# Round-by-round redesign of a minibinder against a ciliate globin

The target was a globin from *Blepharisma stoltei*, possibly one domain of a longer protein.

Target sequence: MLYRYGNIEFWNHAIVILHEKLRSDPTLRHYFERRTPSEVQSINFAILKAGLGYADDNYEEVLKYAHQDRGITQDHMTRFITYLRQTLYEVGIEPEDINIIIGRISEYTPYIVDE

Starting design, a 67-residue minibinder: SRRARELFELMMYTIAAFRKFARDVREEMEEEGASEEEIREMLEDLEEYFRDNVRSFLSEIAEAAKQ

Predicted structure:
């Protein structure tokens, strides 16, 4: 799937669009305000790996770093998934592939949601 | 500093995650019949992306250590 739509630059662009949507949501915005550029890039890379099916133990540690003990609720996760789906649609990813990506990322909800 | 240690640990997890990602991408491309040239180009793009991330981490860690 990675190279079906182009290279890493295509997927990085999709993540930029996603973050613009996330930063515009008052409920989610504060999770992103104190991250360094390298932290954001590393978290984005972990999200990309998960959605493309390349998860591993190191990815879990990045997700824990990003989200553990931050008060992330199921509502926050639902909003994130909504924005992710919109982003994938906007950049031209096929509906079948969108569903695959969303399904994979949803499997990591226990590592993200504190409740 | 605590912040520098946190950034260093994240960088180390990121390095390990990238190394596995690169192996998995190569294996998948080989299984799908991609040419060695296509694989090389993809891995070079990934390596450039990753190298930039590590370089930036090192700069941030050095800055955090001054505090």
């Amino acid at each position: 799937m990675l190279y079906r739509y182009g290279n890493i630059e295509f997927w990085n662009h999709a993540i930029v669009i996603l973050h613009e949507k996330l930063r515009s949501d008052p409920t989610l915005r504060h999770y992103f305000e104190r991250r360094t550029p390298s932290e954001v890039q590393s978290i984005n890379f972990a999200i990309l790996k998960a959605g493309l099916g390349y998860a591993d133990d190191n990815y879990e540690e990045v997700l824990k770093y990003a989200h553990q003990d931050r008060g992330i609720t199921q509502d926050h996760m639902t909003r994130f998934i909504t924005y992710l789906r919109q982003t994938l649609y906007e950049v031209g990813i096929e509906p079948e592939d969108i569903n695959i990506i969303i399904g994979r990322i949803s499997e990591y909800t226990p590592y993200i949601v504190d409740e | 500093s605590r912040r520098a240690r946190e950034l260093f640990e994240l960088m180390m997890y990121t390095i390990a995650a990238f190394r596995k990602f690169a192996r998995d991408v190569r294996e998948e491309m080989e299984e799908e019949g991609a040419s060695e040239e296509e694989i090389r180009e993809m891995l070079e793009d990934l390596e450039e992306y990753f190298r930039d991330n590590v370089r930036s981490f090192l700069s941030e860690i050095a800055e955090a250590a001054k505090q």

Structures and outcomes alike were computed, not measured, so every statement about binding here is a prediction.

## 1. E48R and D52N

Both changes fell in helix 2 of the binder, and together they left predicted binding about level with the starting design, which remained the parent. Neither E48 nor D52 had a steady contact with the target, and neither did R48 or N52. Altering charge at positions that touch nothing would be expected to matter little.

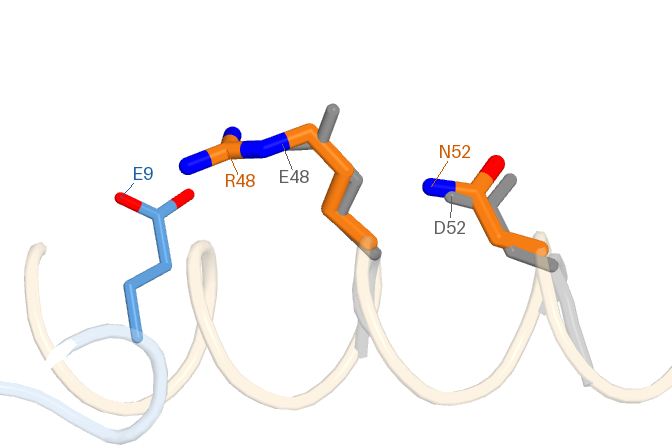
Close-up of E48R and D52N, with the old side chains gray, the new ones orange and the target's E9 blue. Only one of the repeated predictions is pictured each time, with dashes for its possible hydrogen bonds; only those that persist from model to model count as bonds in the text.

## 2. R3F, K20Y and E60K

This triple change was predicted to bind far more weakly, and the parent stayed. In the parent, binder R3 formed a salt bridge with the target's E39 and a hydrogen bond to Y65, K20 packed against D56, and E60 hydrogen-bonded to T36 and S38. The model gave no trustworthy placement for the variant, so its new contacts cannot be read. Two of the changes removed a positive charge near an acidic target residue, which may have contributed, but the three cannot be separated.

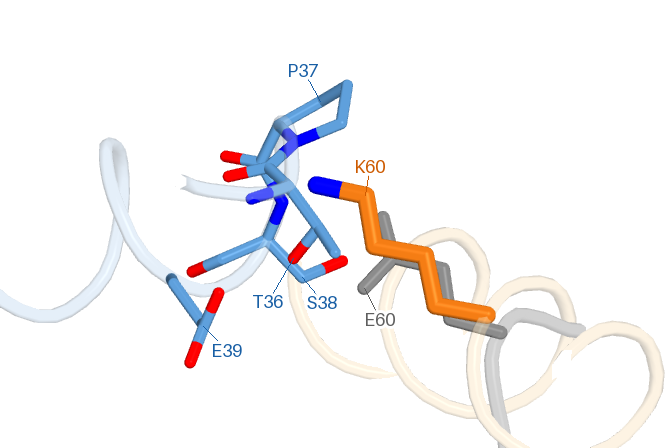
E60K laid onto the earlier design's pose, beside target residues T36, P37, S38 and E39.

## 3. E32D and D45S

In the prediction this pair came out neither ahead nor behind, and the parent was kept. Near the end of helix 1, E32 had only grazed the target's Y3, whereas D32 hydrogen-bonded to it and packed against it. At the start of helix 2, S45 made the same light contact with N7 and I8 as D45 had. Elsewhere, R3 exchanged its hydrogen bond to Y65 for one to the backbone of R34. The gain at Y3 may have been too small, or too well offset, to show.

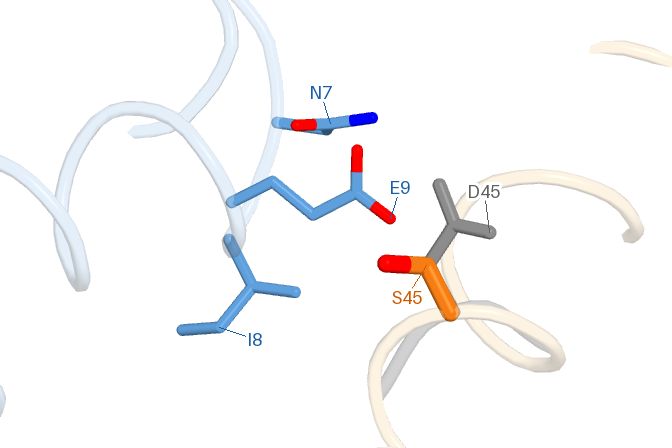
Close-up of D45S beside target residues N7, I8 and E9.

## 4. E32D, S56T and E60D

Predicted binding was stronger with these three changes, and the variant became the new parent. D32 again hydrogen-bonded to the target's Y3. On helix 2, S56 had hydrogen-bonded to S38; T56 instead hydrogen-bonded to Q41 and packed on P37, S38 and Q41. D60 kept E60's hydrogen bonds to T36 and S38, including one to the S38 backbone. Some contacts of R3 and L10 with Y65 and V62 were lost. Threonine's extra methyl group may have helped position 56 pack, though the round does not isolate it.

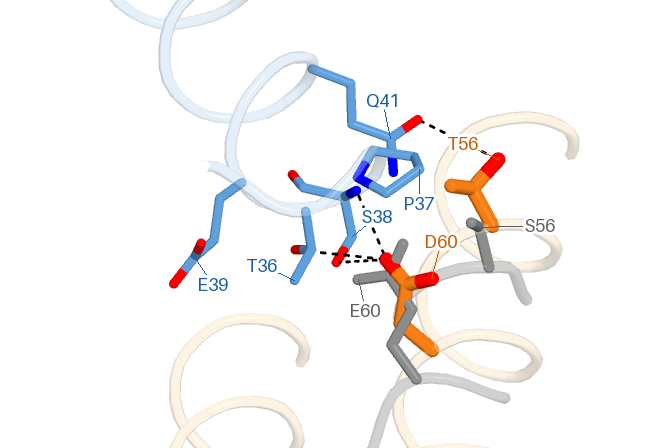
Close-up of S56T and E60D beside target residues T36, P37, S38, E39 and Q41.

## 5. D60L

This single change was predicted to bind far more weakly than the parent, which was retained. D60, late in helix 2, had hydrogen-bonded to the target's T36 and S38 and to the backbone of S38. No reliable pose emerged for the leucine variant. Leucine's side chain cannot form hydrogen bonds, which probably explains much of the loss at this polar spot.

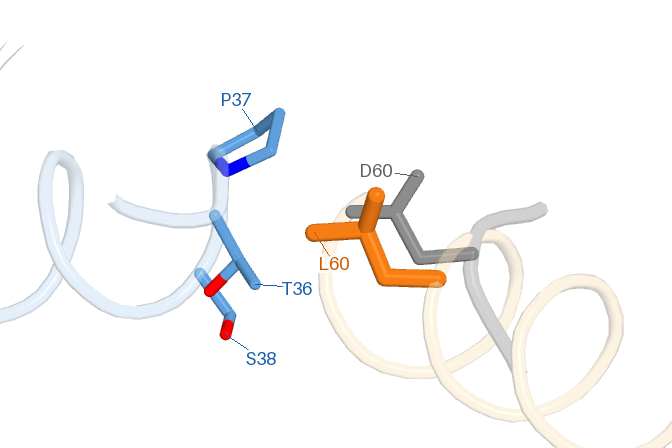
Close-up of D60L beside target residues T36, P37 and S38.

## 6. V54L and D60N

The pair fell far behind in the prediction, so the parent did not change. V54 had no steady target contact, while D60 held its hydrogen bonds to T36 and S38. Once more the model offered no dependable pose. Asparagine is polar but lacks aspartate's negative charge, and that loss may have mattered; V54L could also have played a part.

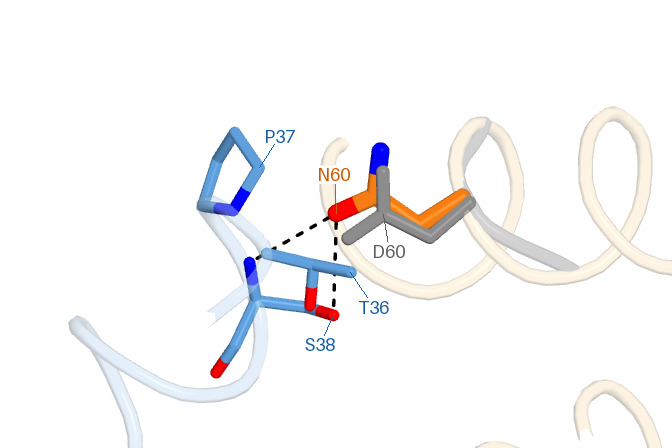
Close-up of D60N beside target residues T36, P37 and S38.

## 7. R3K

Near the start of helix 1, one basic residue replaced another, and the variant was predicted to bind more tightly. It became the parent. R3 had formed a salt bridge with the target's E39, and K3 formed the same one. The listed contacts therefore do not explain the gain; they show only that the positive charge was still paired with E39.

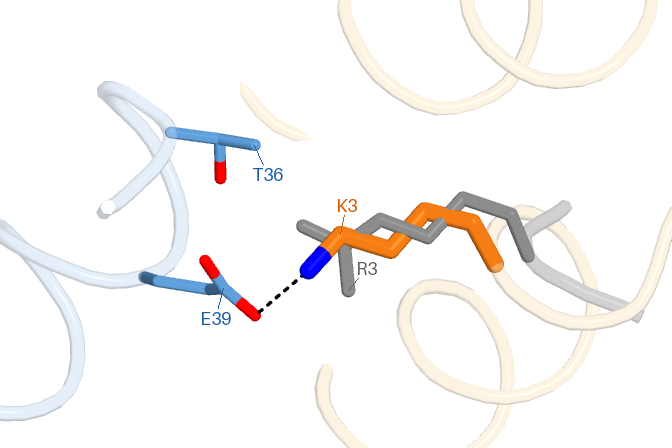
Close-up of R3K beside target residues T36 and E39.

## 8. A17S, E31R and N53M

Predicted binding was essentially unchanged, and the parent stood. In the middle of helix 1, A17 had only brushed F45, K49 and D56 of the target, while S17 hydrogen-bonded to K49. R31, like E31, had no steady contact. In helix 2, N53 had packed on Q41 and hydrogen-bonded to it through its backbone; M53 lost that bond but packed on both Q41 and F45. Gains and losses may have cancelled.

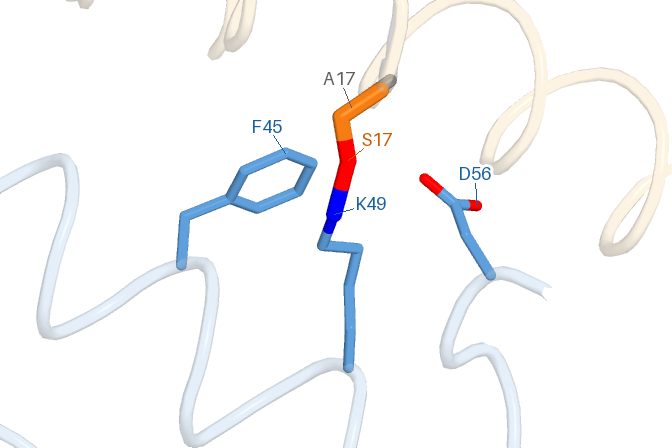
Close-up of A17S beside target residues F45, K49 and D56.

## 9. K3R and E28L

Together these changes made predicted binding far weaker, leaving the parent in place. R3 kept the salt bridge with the target's E39. Further along helix 1, E28 had hydrogen-bonded to Y54 and packed on it, but L28 made only slight contact there. The lost hydrogen bond is a likely part of the cost, although this round alone cannot divide the blame.

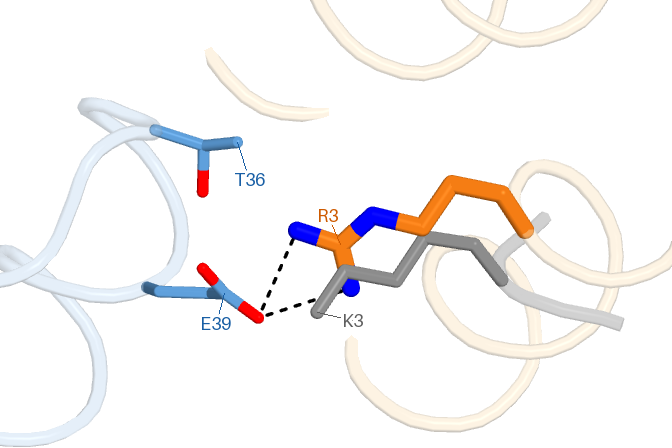
Close-up of K3R beside target residues T36 and E39.

## 10. E6L, L10I and L46F

The variant came out far behind in the prediction, and the parent was kept. E6 had lightly touched the target's Y65, L10 had packed on E39 and S42, and L46 in helix 2 had packed on I8. No trustworthy pose was obtained. All three new side chains are nonpolar, so polarity changed only at position 6; the contacts do not show which change did the harm.

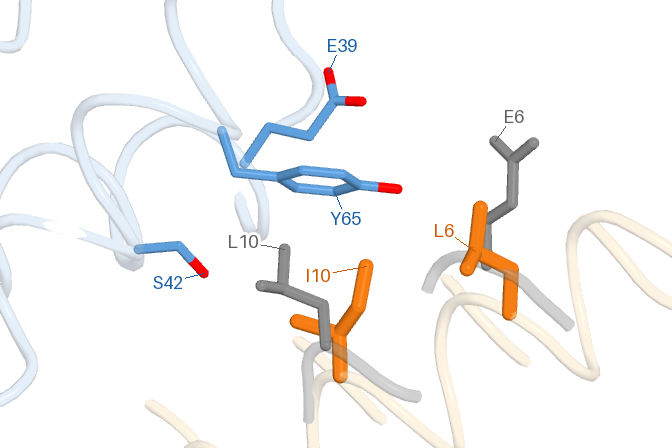
Close-up of E6L and L10I beside target residues E39, S42 and Y65.

## 11. E28L

Tested alone, this change was predicted to bind more weakly, and the parent remained. E28's hydrogen bond to the target's Y54 disappeared, and its packing there shrank to a slight touch. Leucine cannot replace the hydrogen bond, the likeliest reason for the drop. The fall was smaller than when K3R came with it, which suggests, without proving, that arginine at position 3 added to the cost.

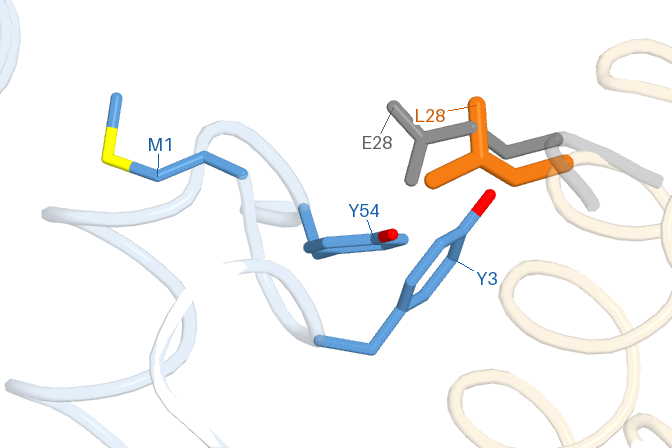
Close-up of E28L beside target residues M1, Y3 and Y54.

## 12. T14N, M42Q and E48R

This combination came out ahead in the prediction and became the parent. In helix 1, T14 had only grazed S42 and F45 of the target; N14 hydrogen-bonded to S42. At the start of helix 2, Q42 kept M42's packing on Y3 and N7 and added a hydrogen bond to the backbone of G6. R48 still touched nothing steadily. The two new polar contacts probably account for the gain, but their shares are unknown.

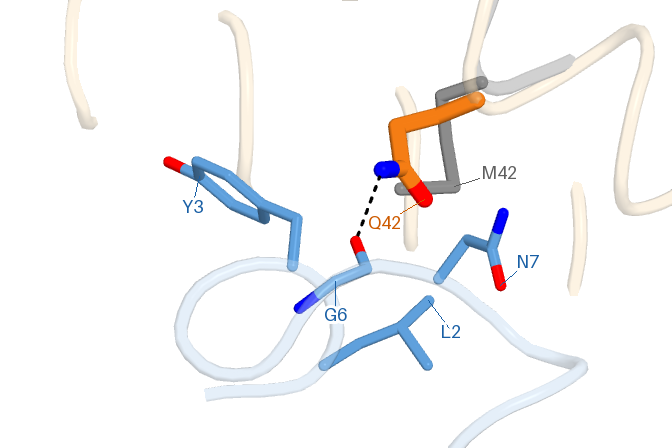
Close-up of M42Q beside target residues L2, Y3, G6 and N7.

## 13. A17S and N53M

On the new parent, this pair was predicted to bind more tightly, and it was carried forward. S17 hydrogen-bonded to the target's K49 and D56, where A17 had made only light contact. M53 gave up N53's hydrogen bonds to Q41 but packed on Q41 and F45, and binder Y49 now packed on F45 too. Methionine's nonpolar side chain plausibly suits F45. The same pair had shown no gain in round 8, but there it came with E31R and on an earlier parent, so the difference cannot be assigned.

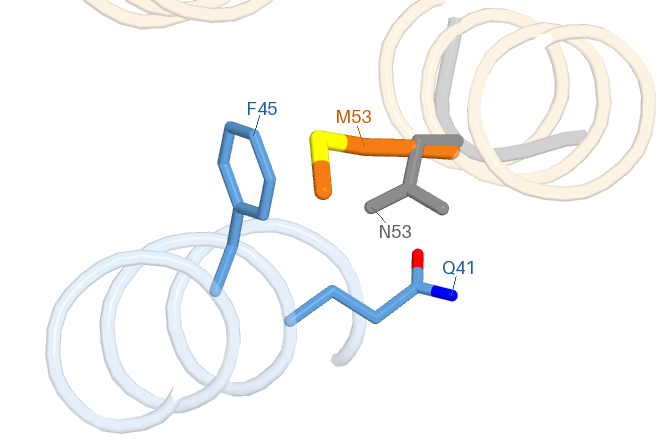
Close-up of N53M beside target residues Q41 and F45.

## 14. D45S

Predicted binding barely moved, and the parent was unchanged. D45 had hydrogen-bonded to the target's N7 and packed on it; S45 kept only the packing. Meanwhile, binder D52 gained a hydrogen bond to Q41, which may have compensated.

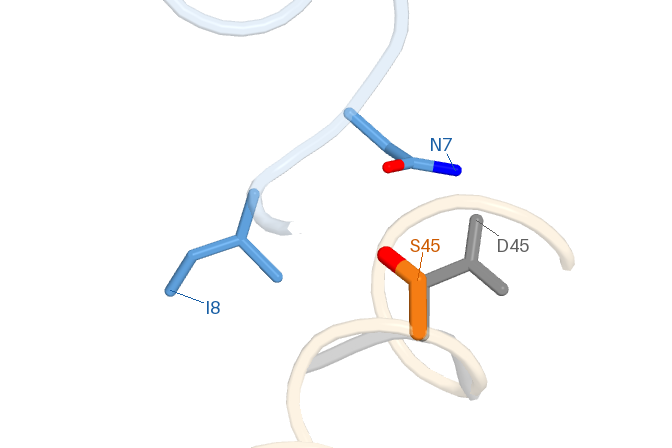
Close-up of D45S beside target residues N7 and I8.

## 15. D24P and V25D

With these neighbouring changes in helix 1, predicted binding was far weaker, and the parent held. P24 still packed on the target's Y54, as D24 had. V25 had packed on L2 and Y54, but D25 reached only L2. E28 and F21 picked up new contacts, while T56 lost its contacts with Q41. Proline disfavours the interior of a helix, and aspartate puts a charge beside nonpolar L2; either could have been costly.

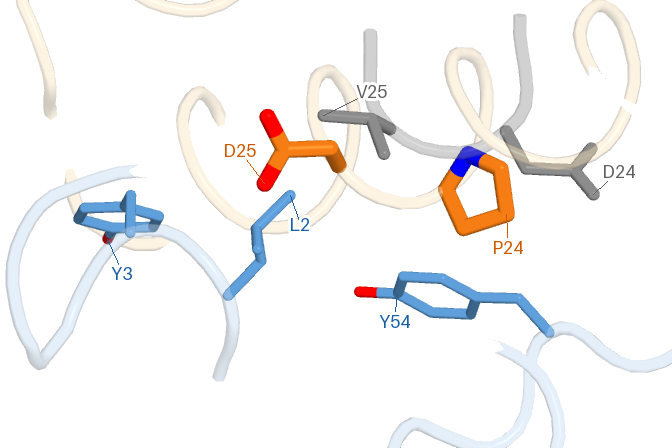
Close-up of D24P and V25D beside target residues L2, Y3 and Y54.

## 16. L10Y, F21Y and E28D

The triple change was predicted to bind more weakly, so the parent stayed. Y10 packed on the target's E39 and S42 just as L10 had, and D28 kept the hydrogen bond to Y54. Y21 still packed on F45, K49 and Y54 but lost F21's contact with I8, and T56 again lost Q41. Tyrosine's added hydroxyl may fit poorly near I8, though the changes were not separated.

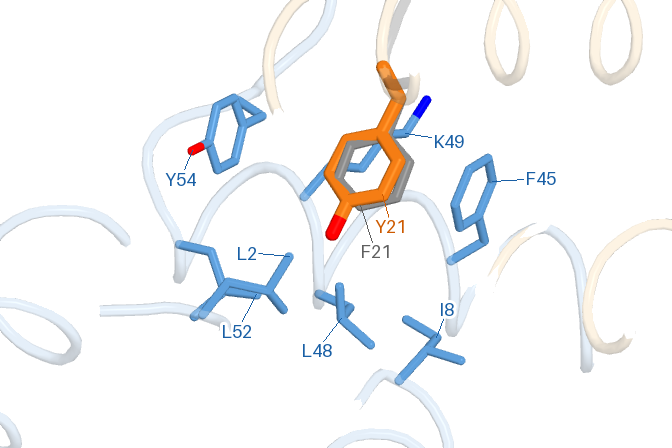
Close-up of F21Y beside target residues I8, L2, F45, L48, K49, L52 and Y54.

## 17. L7P, F18R and F57V

This variant fell far behind in the prediction and did not replace the parent. Its modelled pose shifted, and the salt bridge between binder K3 and target E39 was lost. P7 still packed on E39, but R18 had no steady contact where F18 had packed on F45, and V57 only skimmed S38. Replacing an aromatic side chain with a charged one beside F45 is a plausible cause, but not an isolated one.

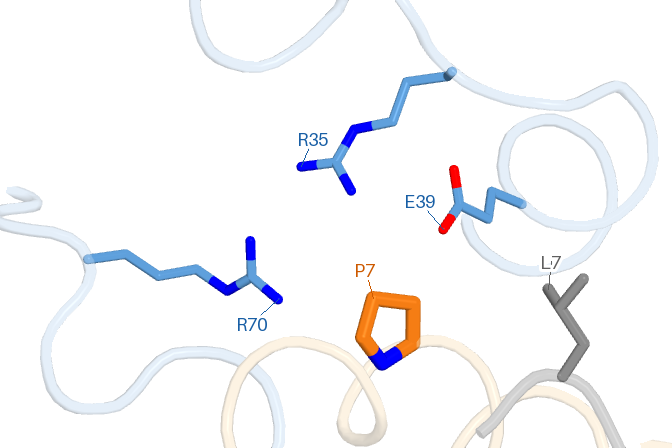
L7P, with the old binder laid onto the new pose, beside target residues R35, E39 and R70.

## The overall best design and what this target wants

The overall best was the design from round 13, predicted to bind far more tightly than the starting one.

Final design: SRKARELFELMMYNIASFRKFARDVREEMEEDGASEEEIREQLEDLERYFRDMVRTFLSDIAEAAKQ

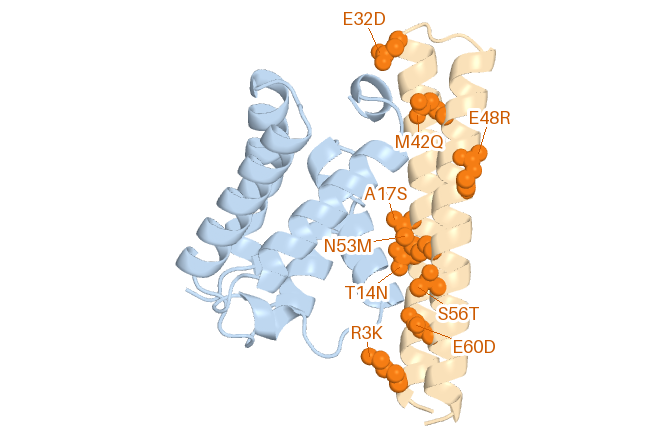
The whole final complex, with the target pale blue, the binder pale orange and the side chains that differ from the start shown as orange spheres.

The predictions favor a binder whose two helices combine a nonpolar core with well-placed polar contacts. Position 60 needs an acidic side chain facing the target's T36 and S38: leucine alone was very costly there, and the groups containing asparagine or lysine also failed to advance. Position 3 wants a positive charge opposite E39, with lysine favored over arginine. Position 28 should keep glutamate's hydrogen bond to Y54, which leucine loses; aspartate kept it, but in a group that fell behind.

Between these, F18, F21, V25, L46 and M53 offer nonpolar surface to the target's L2, I8, F45 and Y54. Polar side chains serve at N14, S17, Q42 and T56, facing S42, K49 and D56, the G6 backbone, and Q41. Support for these four, and for M53, comes only from grouped changes.

Position 45 tolerated either aspartate or serine, and position 48, without steady contact, seems free to vary. The predictions advise against leucine at 28 or 60 and, more tentatively, against proline within helix 1 or charge at positions 18 and 25.